Fitting a nanobody to a helical face of a tetratricopeptide repeat protein

The surface this nanobody covers is mainly one side of a helix in a tetratricopeptide repeat-containing protein from Lentzea atacamensis. It runs from charged residues at one end, across a serine and a glycine, to a patch rich in leucine and valine. A loop and a second helix border it.

Target sequence: MAESGDDIPDERALSHIGLGDVHAALGDHGQAAEHWRRALAIYRRLGMPQADAVAAKLAVSPPSTDGASQDCAPPSCG

Starting nanobody sequence: QVQLVESGGGLAQAGGSLRLSCAASGRSISNYHMAWFRQPPGKEREFVAAGFRSDRYTYYADSVKGRFTISRDNAKNTVYLQMNSLKPEDTAVYYCAAIEISVSPGGRSTFYWGQGTQVTVSS

Predicted structure:
Amino acid sequence: MAESGDDIPDERALSHIGLGDVHAALGDHGQAAEHWRRALAIYRRLGMPQADAVAAKLAVSPPSTDGASQDCAPPSCG
Amino acid sequence: QVQLVESGGGLAQAGGSLRLSCAASGRSISNYHMAWFRQPPGKEREFVAAGFRSDRYTYYADSVKGRFTISRDNAKNTVYLQMNSLKPEDTAVYYCAAIEISVSPGGRSTFYWGQGTQVTVSS
């Protein structure tokens, strides 16, 4: 396992989980999903089992298609 | 469990500064990710700033980035929000939160909230 002393990927992943949970609690599911996806990518790259918990958060979120919240163009967004 | 008490709110002029404090007791803030939220009059509570565990990773809402700074002093068990270049739009009740993040399958983060401190910015 890598030692700390530069970017600490586990801590960065935890920060994204926390921010995702914050935005989910505020009802901002687009930002929640974005941060959860960043955490998921970190855990998958490291081969860590926490990836499963993060994937579960994404699976129960409003739509798993990442582009839906960002592609808020006419006519649906006005 | 951790208890949080905000202070330092009050009346400020536009362009002015305030520093909010969030004194924690019961547990050390070094065990938590800490955040500030605010609720403007007649609006929903919104995210302001977060400092995650070691303060190595900090995040700000776009509306406050460059004007507000979150920090912590583990020795005083206190989190701060330095608010500079205040605008009338910053008027809100400000809340401190401690966040216990779960990475277990099925786990949920737990939020511990303070009671809030009023900030009023006049033009």
């Amino acid at each position: 396992m890598a030692e700390s002393g530069d970017d600490i990927p586990d801590e960065r992943a935890l920060s994204h989980i926390g921010l995702g949970d914050v935005h989910a609690a505020l009802g901002d599911h687009g930002q929640a999903a974005e941060h959860w996806r960043r955490a998921l990518a970190i855990y998958r790259r490291l081969g860590m089992p926490q990836a499963d918990a993060v994937a579960a958060k994404l699976a129960v979120s409003p739509p798993s298609t990442d582009g839906a919240s960002q592609d808020c163009a006419p006519p649906s967004c006005g | 469990q951790v208890q949080l008490v905000e202070s330092g709110g009050g009346l400020a002029q536009a362009g002015g500064s305030l520093r909010l404090s969030c004194a924690a007791s019961g547990r050390s803030i070094s065990n938590y990710h800490m955040a500030w939220f605010r609720q403007p009059p007649g609006k929903e509570r919104e995210f302001v700033a977060a400092g995650f565990r070691s303060d190595r990773y900090t995040y700000y809402a776009d509306s406050v980035k460059g004007r507000f700074t979150i920090s912590r002093d583990n020795a005083k068990n206190t989190v701060y929000l330095q608010m500079n270049s205040l605008k009338p739009e910053d008027t809100a009740v400000y809340y401190c939160a401690a966040i216990e993040i779960s990475v277990s399958p099925g786990g949920r983060s737990t939020f511990y909230w303070g009671q809030g401190t009023q900030v009023t910015v006049s033009s």

Residues are numbered sequentially along each chain, not by an antibody scheme. All structures and effects described here are predictions from a structural model, untested by experiment.

At the start, the binder's CDR2 loop meets the target from Asp7 to Leu19, its framework residues Phe37 and Phe47 cover the region around target Val22, and its CDR3 loop reaches across to target Gln50. Each design makes one substitution in the parent, the best design so far.

Binding-wise, the P105Y variant is predicted to be essentially unchanged. In CDR3, Pro105 only grazes target Ala53, whereas tyrosine rests against target Ala56. Binder Phe47 meanwhile loses contact with target Val22. The exchange brings no evident benefit, and the parent stays.

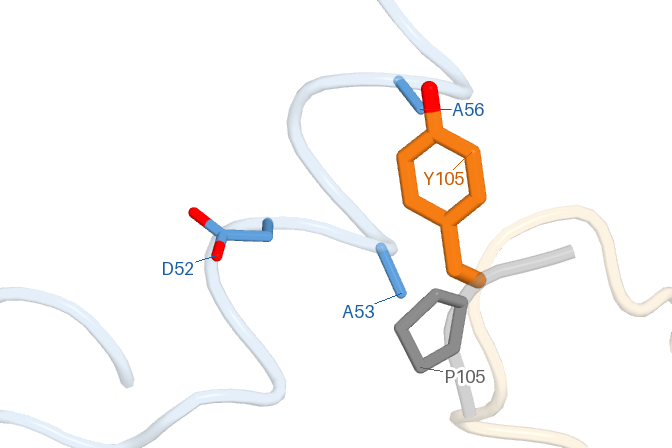
P105Y, with the old side chain in gray, the new one in orange, and target Asp52, Ala53 and Ala56 in blue. Here and below, any dashes link polar atoms that lie close in one sampled model; a bond that most other predictions lack is treated as absent in the text.

One would expect the F52E variant to bind about as tightly as the parent. Phe52 in CDR2 lies against target Ser15. Glutamate adds a hydrogen bond to that serine but brings its negative charge close to target Glu11, and the binder shifts, trading contacts elsewhere. Gains and costs may cancel, and Phe52 is kept.

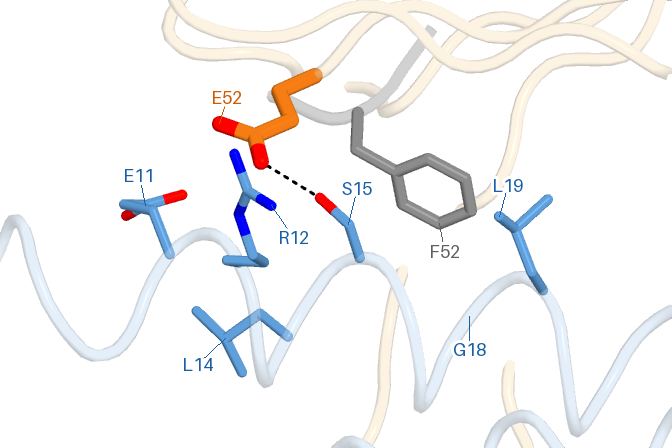
F52E among target Glu11, Arg12, Leu14 and Ser15.

I101V is expected to leave affinity intact. Ile101 in CDR3 touches target Leu14, Ile17 and Gly18, and the shorter valine gives up Leu14. That contact seems dispensable, but with nothing gained, isoleucine remains.

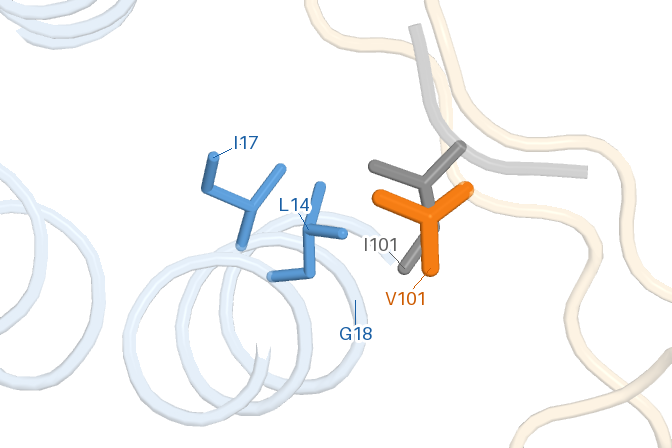
I101V beside target Leu14, Ile17 and Gly18.

Predicted binding is about the same for V103I. Val103 in CDR3 sits against target Gln50, while isoleucine merely brushes target Leu14, Ile17 and Ala53. The extra carbon apparently finds no snug fit, and the parent is retained.

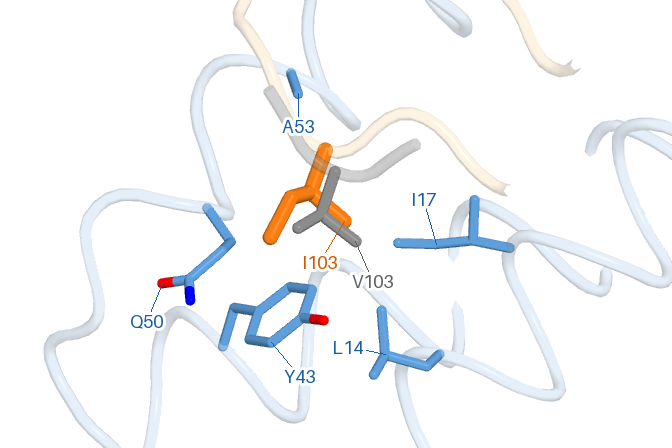
V103I near target Leu14, Ile17, Gln50 and Ala53.

One would expect the Y57D variant to bind more weakly than the parent. Tyr57 in CDR2 hydrogen-bonds to target Asp7 and the backbone of Ile8, and lies along Glu11, Arg12 and Ser15. Aspartate retains only a faint contact with Arg12, and binder Tyr59 loses its hydrogen bond to target Ser15. A short acid probably cannot span this already acidic corner, so Tyr57 stays.

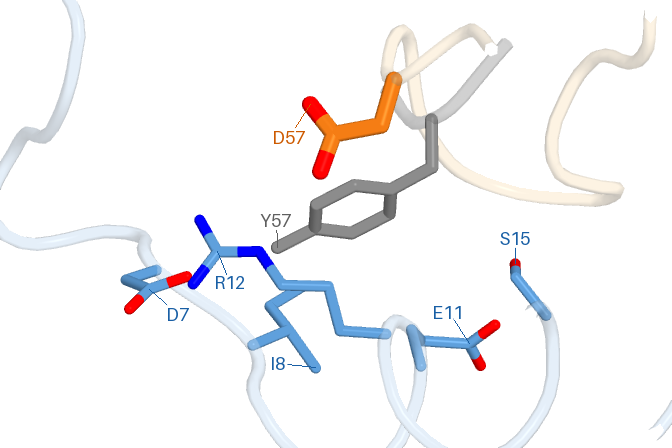
Y57D with target Asp7, Ile8, Glu11, Arg12 and Ser15.

F111R is expected to lower affinity and is set aside. Phe111 in CDR3 covers target Val22. The arginine variant cannot be placed reliably, so its contacts are unknown, although a charged group is plausibly a poor partner for valine.

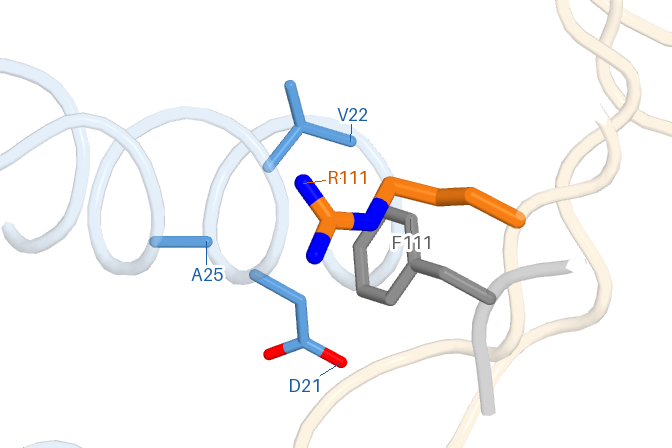
F111R with target Asp21, Val22 and Ala25.

In modelled binding, the F111L variant is roughly unchanged. Leucine covers target Val22 as phenylalanine does, which suggests that a nonpolar side chain can serve here without an aromatic ring. The parent keeps Phe111.

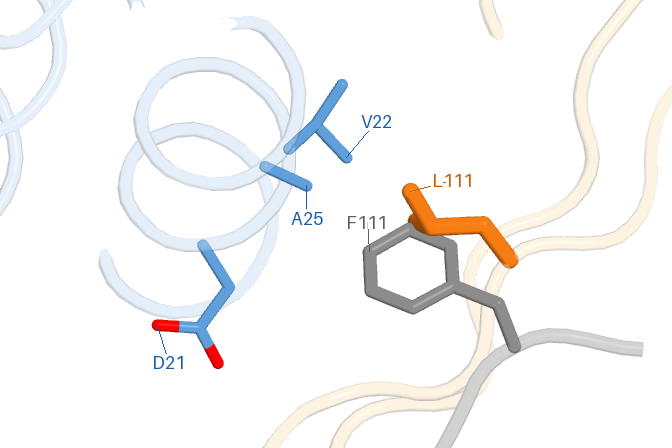
F111L with target Asp21, Val22 and Ala25.

The F111Y variant would be expected to bind less tightly than the parent. Tyrosine keeps the contact with target Val22, adds Asp21 and Ala25, and hydrogen-bonds to the backbone of Asp21 and Val22. These richer contacts do not explain the result. One possibility, consistent with arginine and leucine, is that stripping water from a polar group costs more here than it returns. Phenylalanine stays.

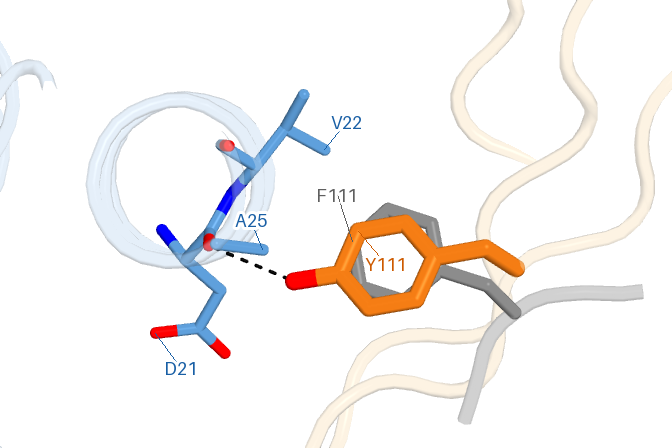
F111Y with target Asp21, Val22 and Ala25.

V103W is predicted to have little effect on affinity. Where valine meets target Gln50, tryptophan also spreads over Leu14, Ile17, Tyr43 and Ala53. Covering more surface is no guarantee of a better design, and the substitution is not carried forward.

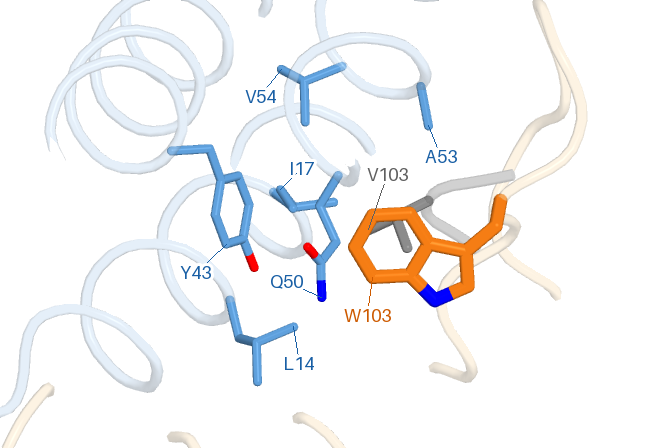
V103W, with the old binder laid onto the new pose, near target Leu14, Ile17, Tyr43, Gln50 and Ala53.

Binding-wise, I99L is computed to be about neutral. Ile99 in CDR3 skims target Val22, while leucine settles against both Gly18 and Val22. Binder Phe47 loses its own contact with that valine, perhaps offsetting the gain, and the parent stands.

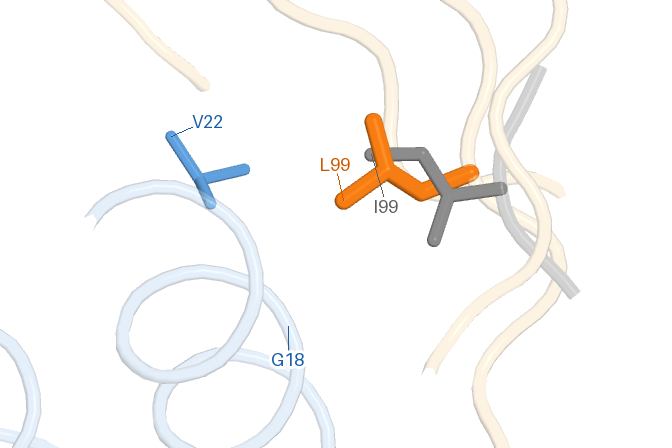
I99L beside target Gly18 and Val22.

One would expect the P105L variant to bind much as the parent does. Proline's light touch on target Ala53 becomes equally light touches on Asp52, Ala53 and Ala56. As with tyrosine, the position seems too peripheral to matter much, and proline is kept.

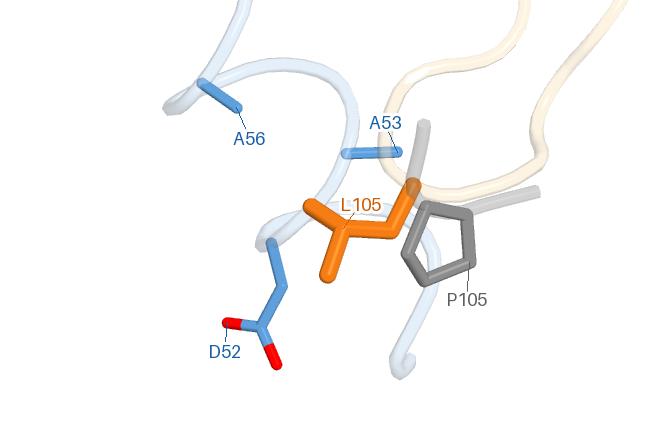
P105L near target Asp52, Ala53 and Ala56.

H33I is expected to raise affinity for the target. His33 in CDR1 makes no stable contact, but isoleucine fits against target Ser15, Gly18 and Leu19. Glycine has no side chain and leaves a hollow on a helix, which a nonpolar group probably fills better than polar histidine. Among other adjustments, binder Ala50 gains contact with target Leu19, while binder Ile101 leaves target Gly18. This design becomes the parent.

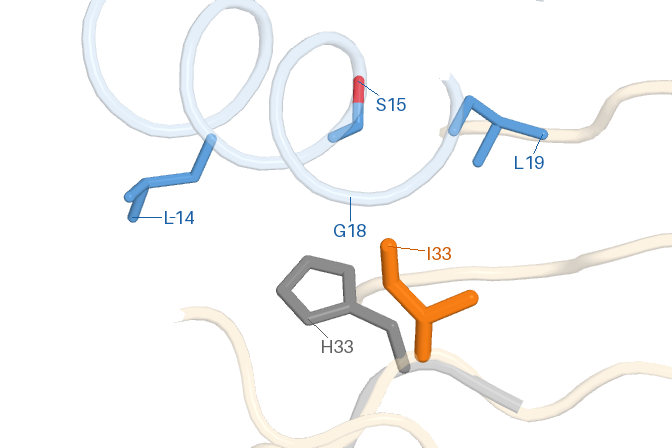
H33I, with the old binder laid onto the new pose, beside target Leu14, Ser15, Gly18 and Leu19.

Predicted binding is impaired in the R53Y variant. Arg53 in CDR2 forms a salt bridge with target Glu11. Tyrosine touches target Glu11 and Leu14 but cannot pair charges, and binder Ile33 loses contact with target Gly18 and Leu19. Either loss could contribute, and Arg53 is retained.

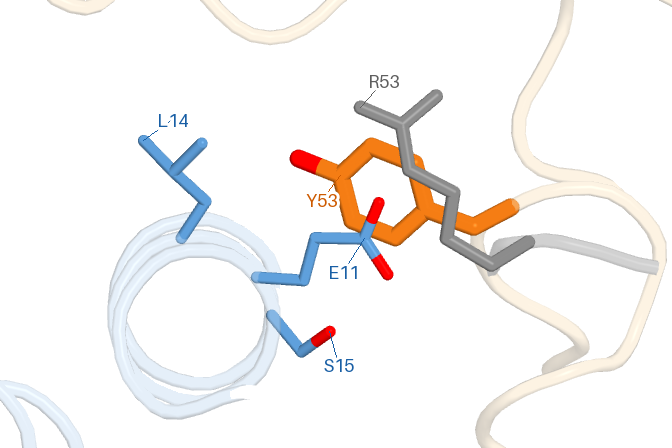
R53Y with target Glu11, Leu14 and Ser15.

One would expect the I33F variant to bind more tightly than the parent. Phenylalanine preserves isoleucine's contacts with target Ser15, Gly18 and Leu19 and extends to Val22, a helical turn farther along. Binder Ile101 also regains target Gly18, though some contacts elsewhere lapse. The flat ring seems to suit the shallow hollow, and Phe33 is carried forward in the new parent.

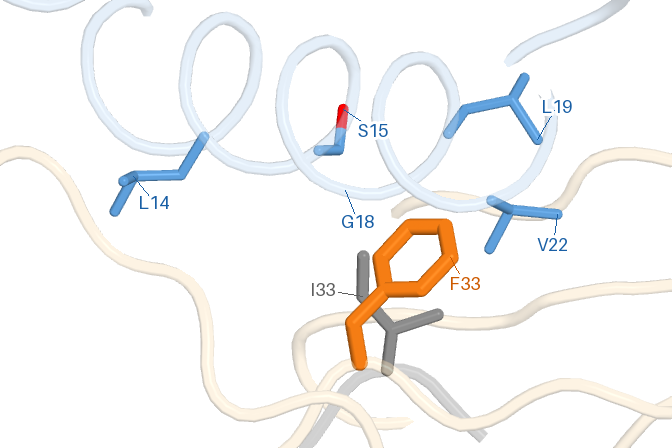
I33F beside target Ser15, Gly18, Leu19 and Val22.

Y57N is expected to reduce affinity. Asparagine hydrogen-bonds to target Ser15, but gives up tyrosine's bond to the target Ile8 backbone and its packing along Glu11 and Arg12. Binder Arg56 also loses a salt bridge to target Glu11. Since both neutral asparagine and charged aspartate fall short, tyrosine's reach and ring are probably what matter. The parent stays.

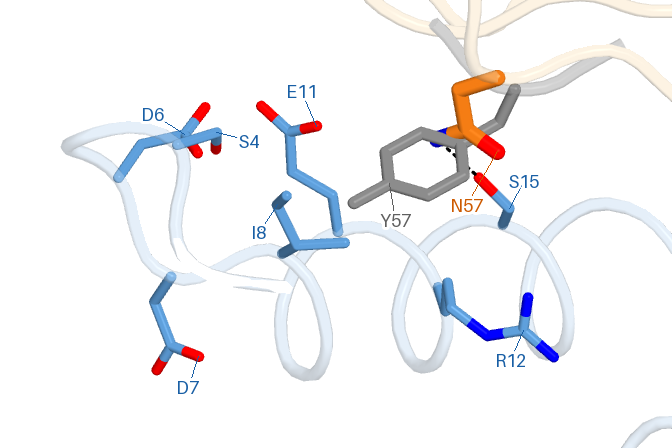
Y57N with target Asp7, Ile8, Glu11, Arg12 and Ser15.

Binding-wise, the Y59L variant is predicted to be severely impaired. Tyr59 in CDR2 hydrogen-bonds to target Ser15 and presses against Ser15 and Leu19. Leucine has no hydroxyl and scarcely reaches either. The binder shifts, and its Phe33 and Phe47 both lose target Val22, suggesting that the tyrosine helps seat the whole interface. Tyr59 is kept.

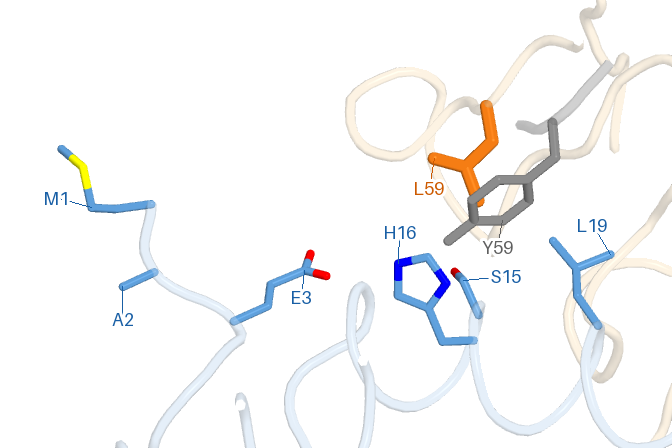
Y59L with target Ser15, His16 and Leu19.

The S102T variant would be expected to bind about as well as the parent. Ser102 in CDR3 lies just within reach of target Ile17 and Lys57, and threonine brushes only Lys57. Neither seems to contribute much, and serine remains.

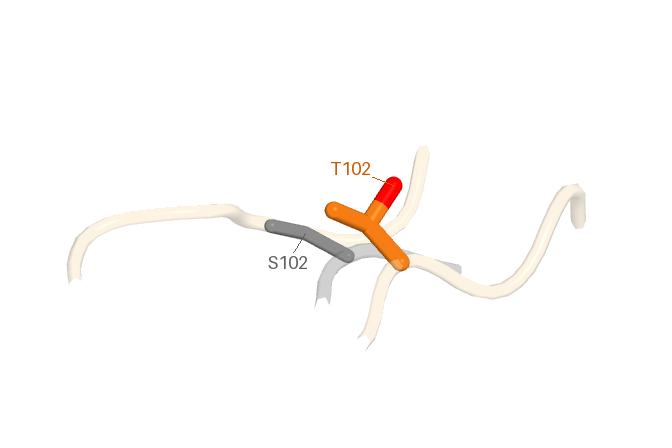
S102T, with no target residue close enough to be drawn.

F33W is expected to lower affinity sharply. Tryptophan keeps phenylalanine's contacts with target Gly18 and Leu19 but loses Ser15 and Val22. Binder Phe52 and Tyr57 also come away from target Ser15. The double ring is probably too bulky for the hollow and disturbs its neighbors, so Phe33 stays.

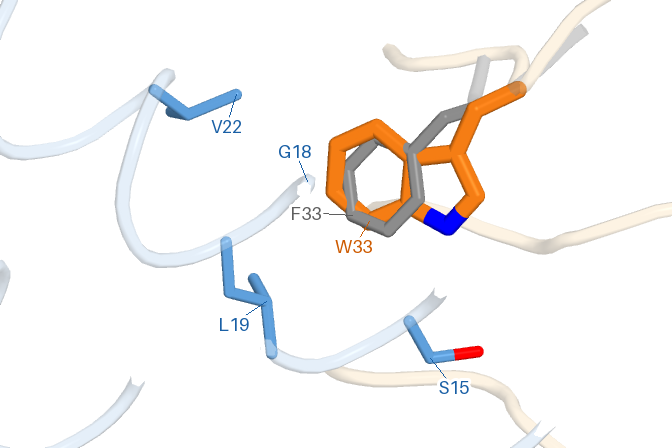
F33W beside target Ser15, Gly18, Leu19 and Val22.

Modelled binding is little changed by I99V. In this parent, Ile99 rests on target Val22, which the shorter valine hardly reaches. Other binder residues surround Val22 and may make this contact redundant. The substitution is not adopted.

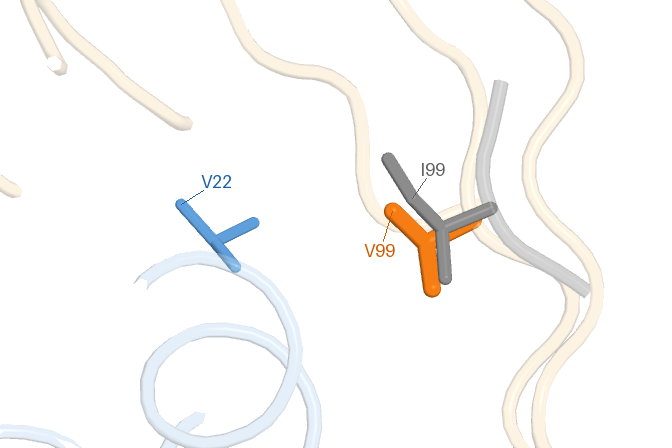
I99V beside target Val22.

The best design overall is the one produced by I33F. It differs from the start only in having phenylalanine in place of His33, yet it is predicted to bind far better. Its modelled interface is of moderate confidence.

Final nanobody sequence: QVQLVESGGGLAQAGGSLRLSCAASGRSISNYFMAWFRQPPGKEREFVAAGFRSDRYTYYADSVKGRFTISRDNAKNTVYLQMNSLKPEDTAVYYCAAIEISVSPGGRSTFYWGQGTQVTVSS

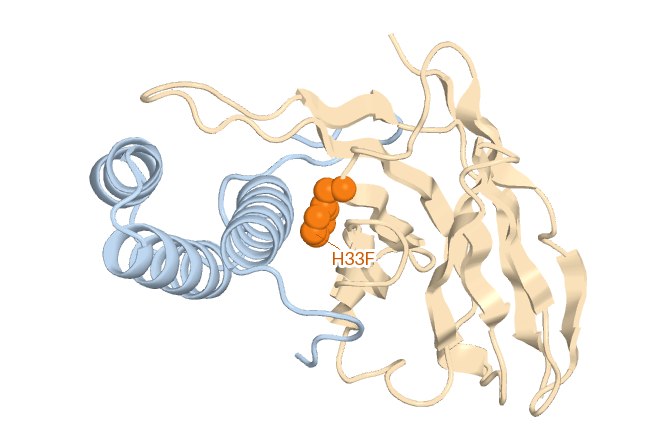
The final complex, with the target in pale blue, the binder in pale orange and the substituted side chain, Phe33, as orange spheres.

Against this target, the predictions favor a nonpolar side chain of the proper size at binder position 33, over target Gly18 and Leu19. Phenylalanine does best, ahead of isoleucine and then histidine. In CDR2 they favor Tyr59 for its packing and hydrogen bond at target Ser15, Tyr57 for reaching from the helix to the target loop, and Arg53 for its positive charge opposite target Glu11. Around target Val22, where framework Phe37 and Phe47 also sit, they favor phenylalanine or leucine at binder position 111.

Binder positions 52, 99, 101, 102, 103 and 105 tolerate the substitutions tried, without predicted gain. The changes to avoid are tryptophan at 33, short polar residues at 57, leucine at 59, tyrosine in place of the charge at 53, and polar or charged groups at 111. The favored binder fits the nonpolar middle of the helix closely while keeping its tyrosines and salt bridge at the polar end.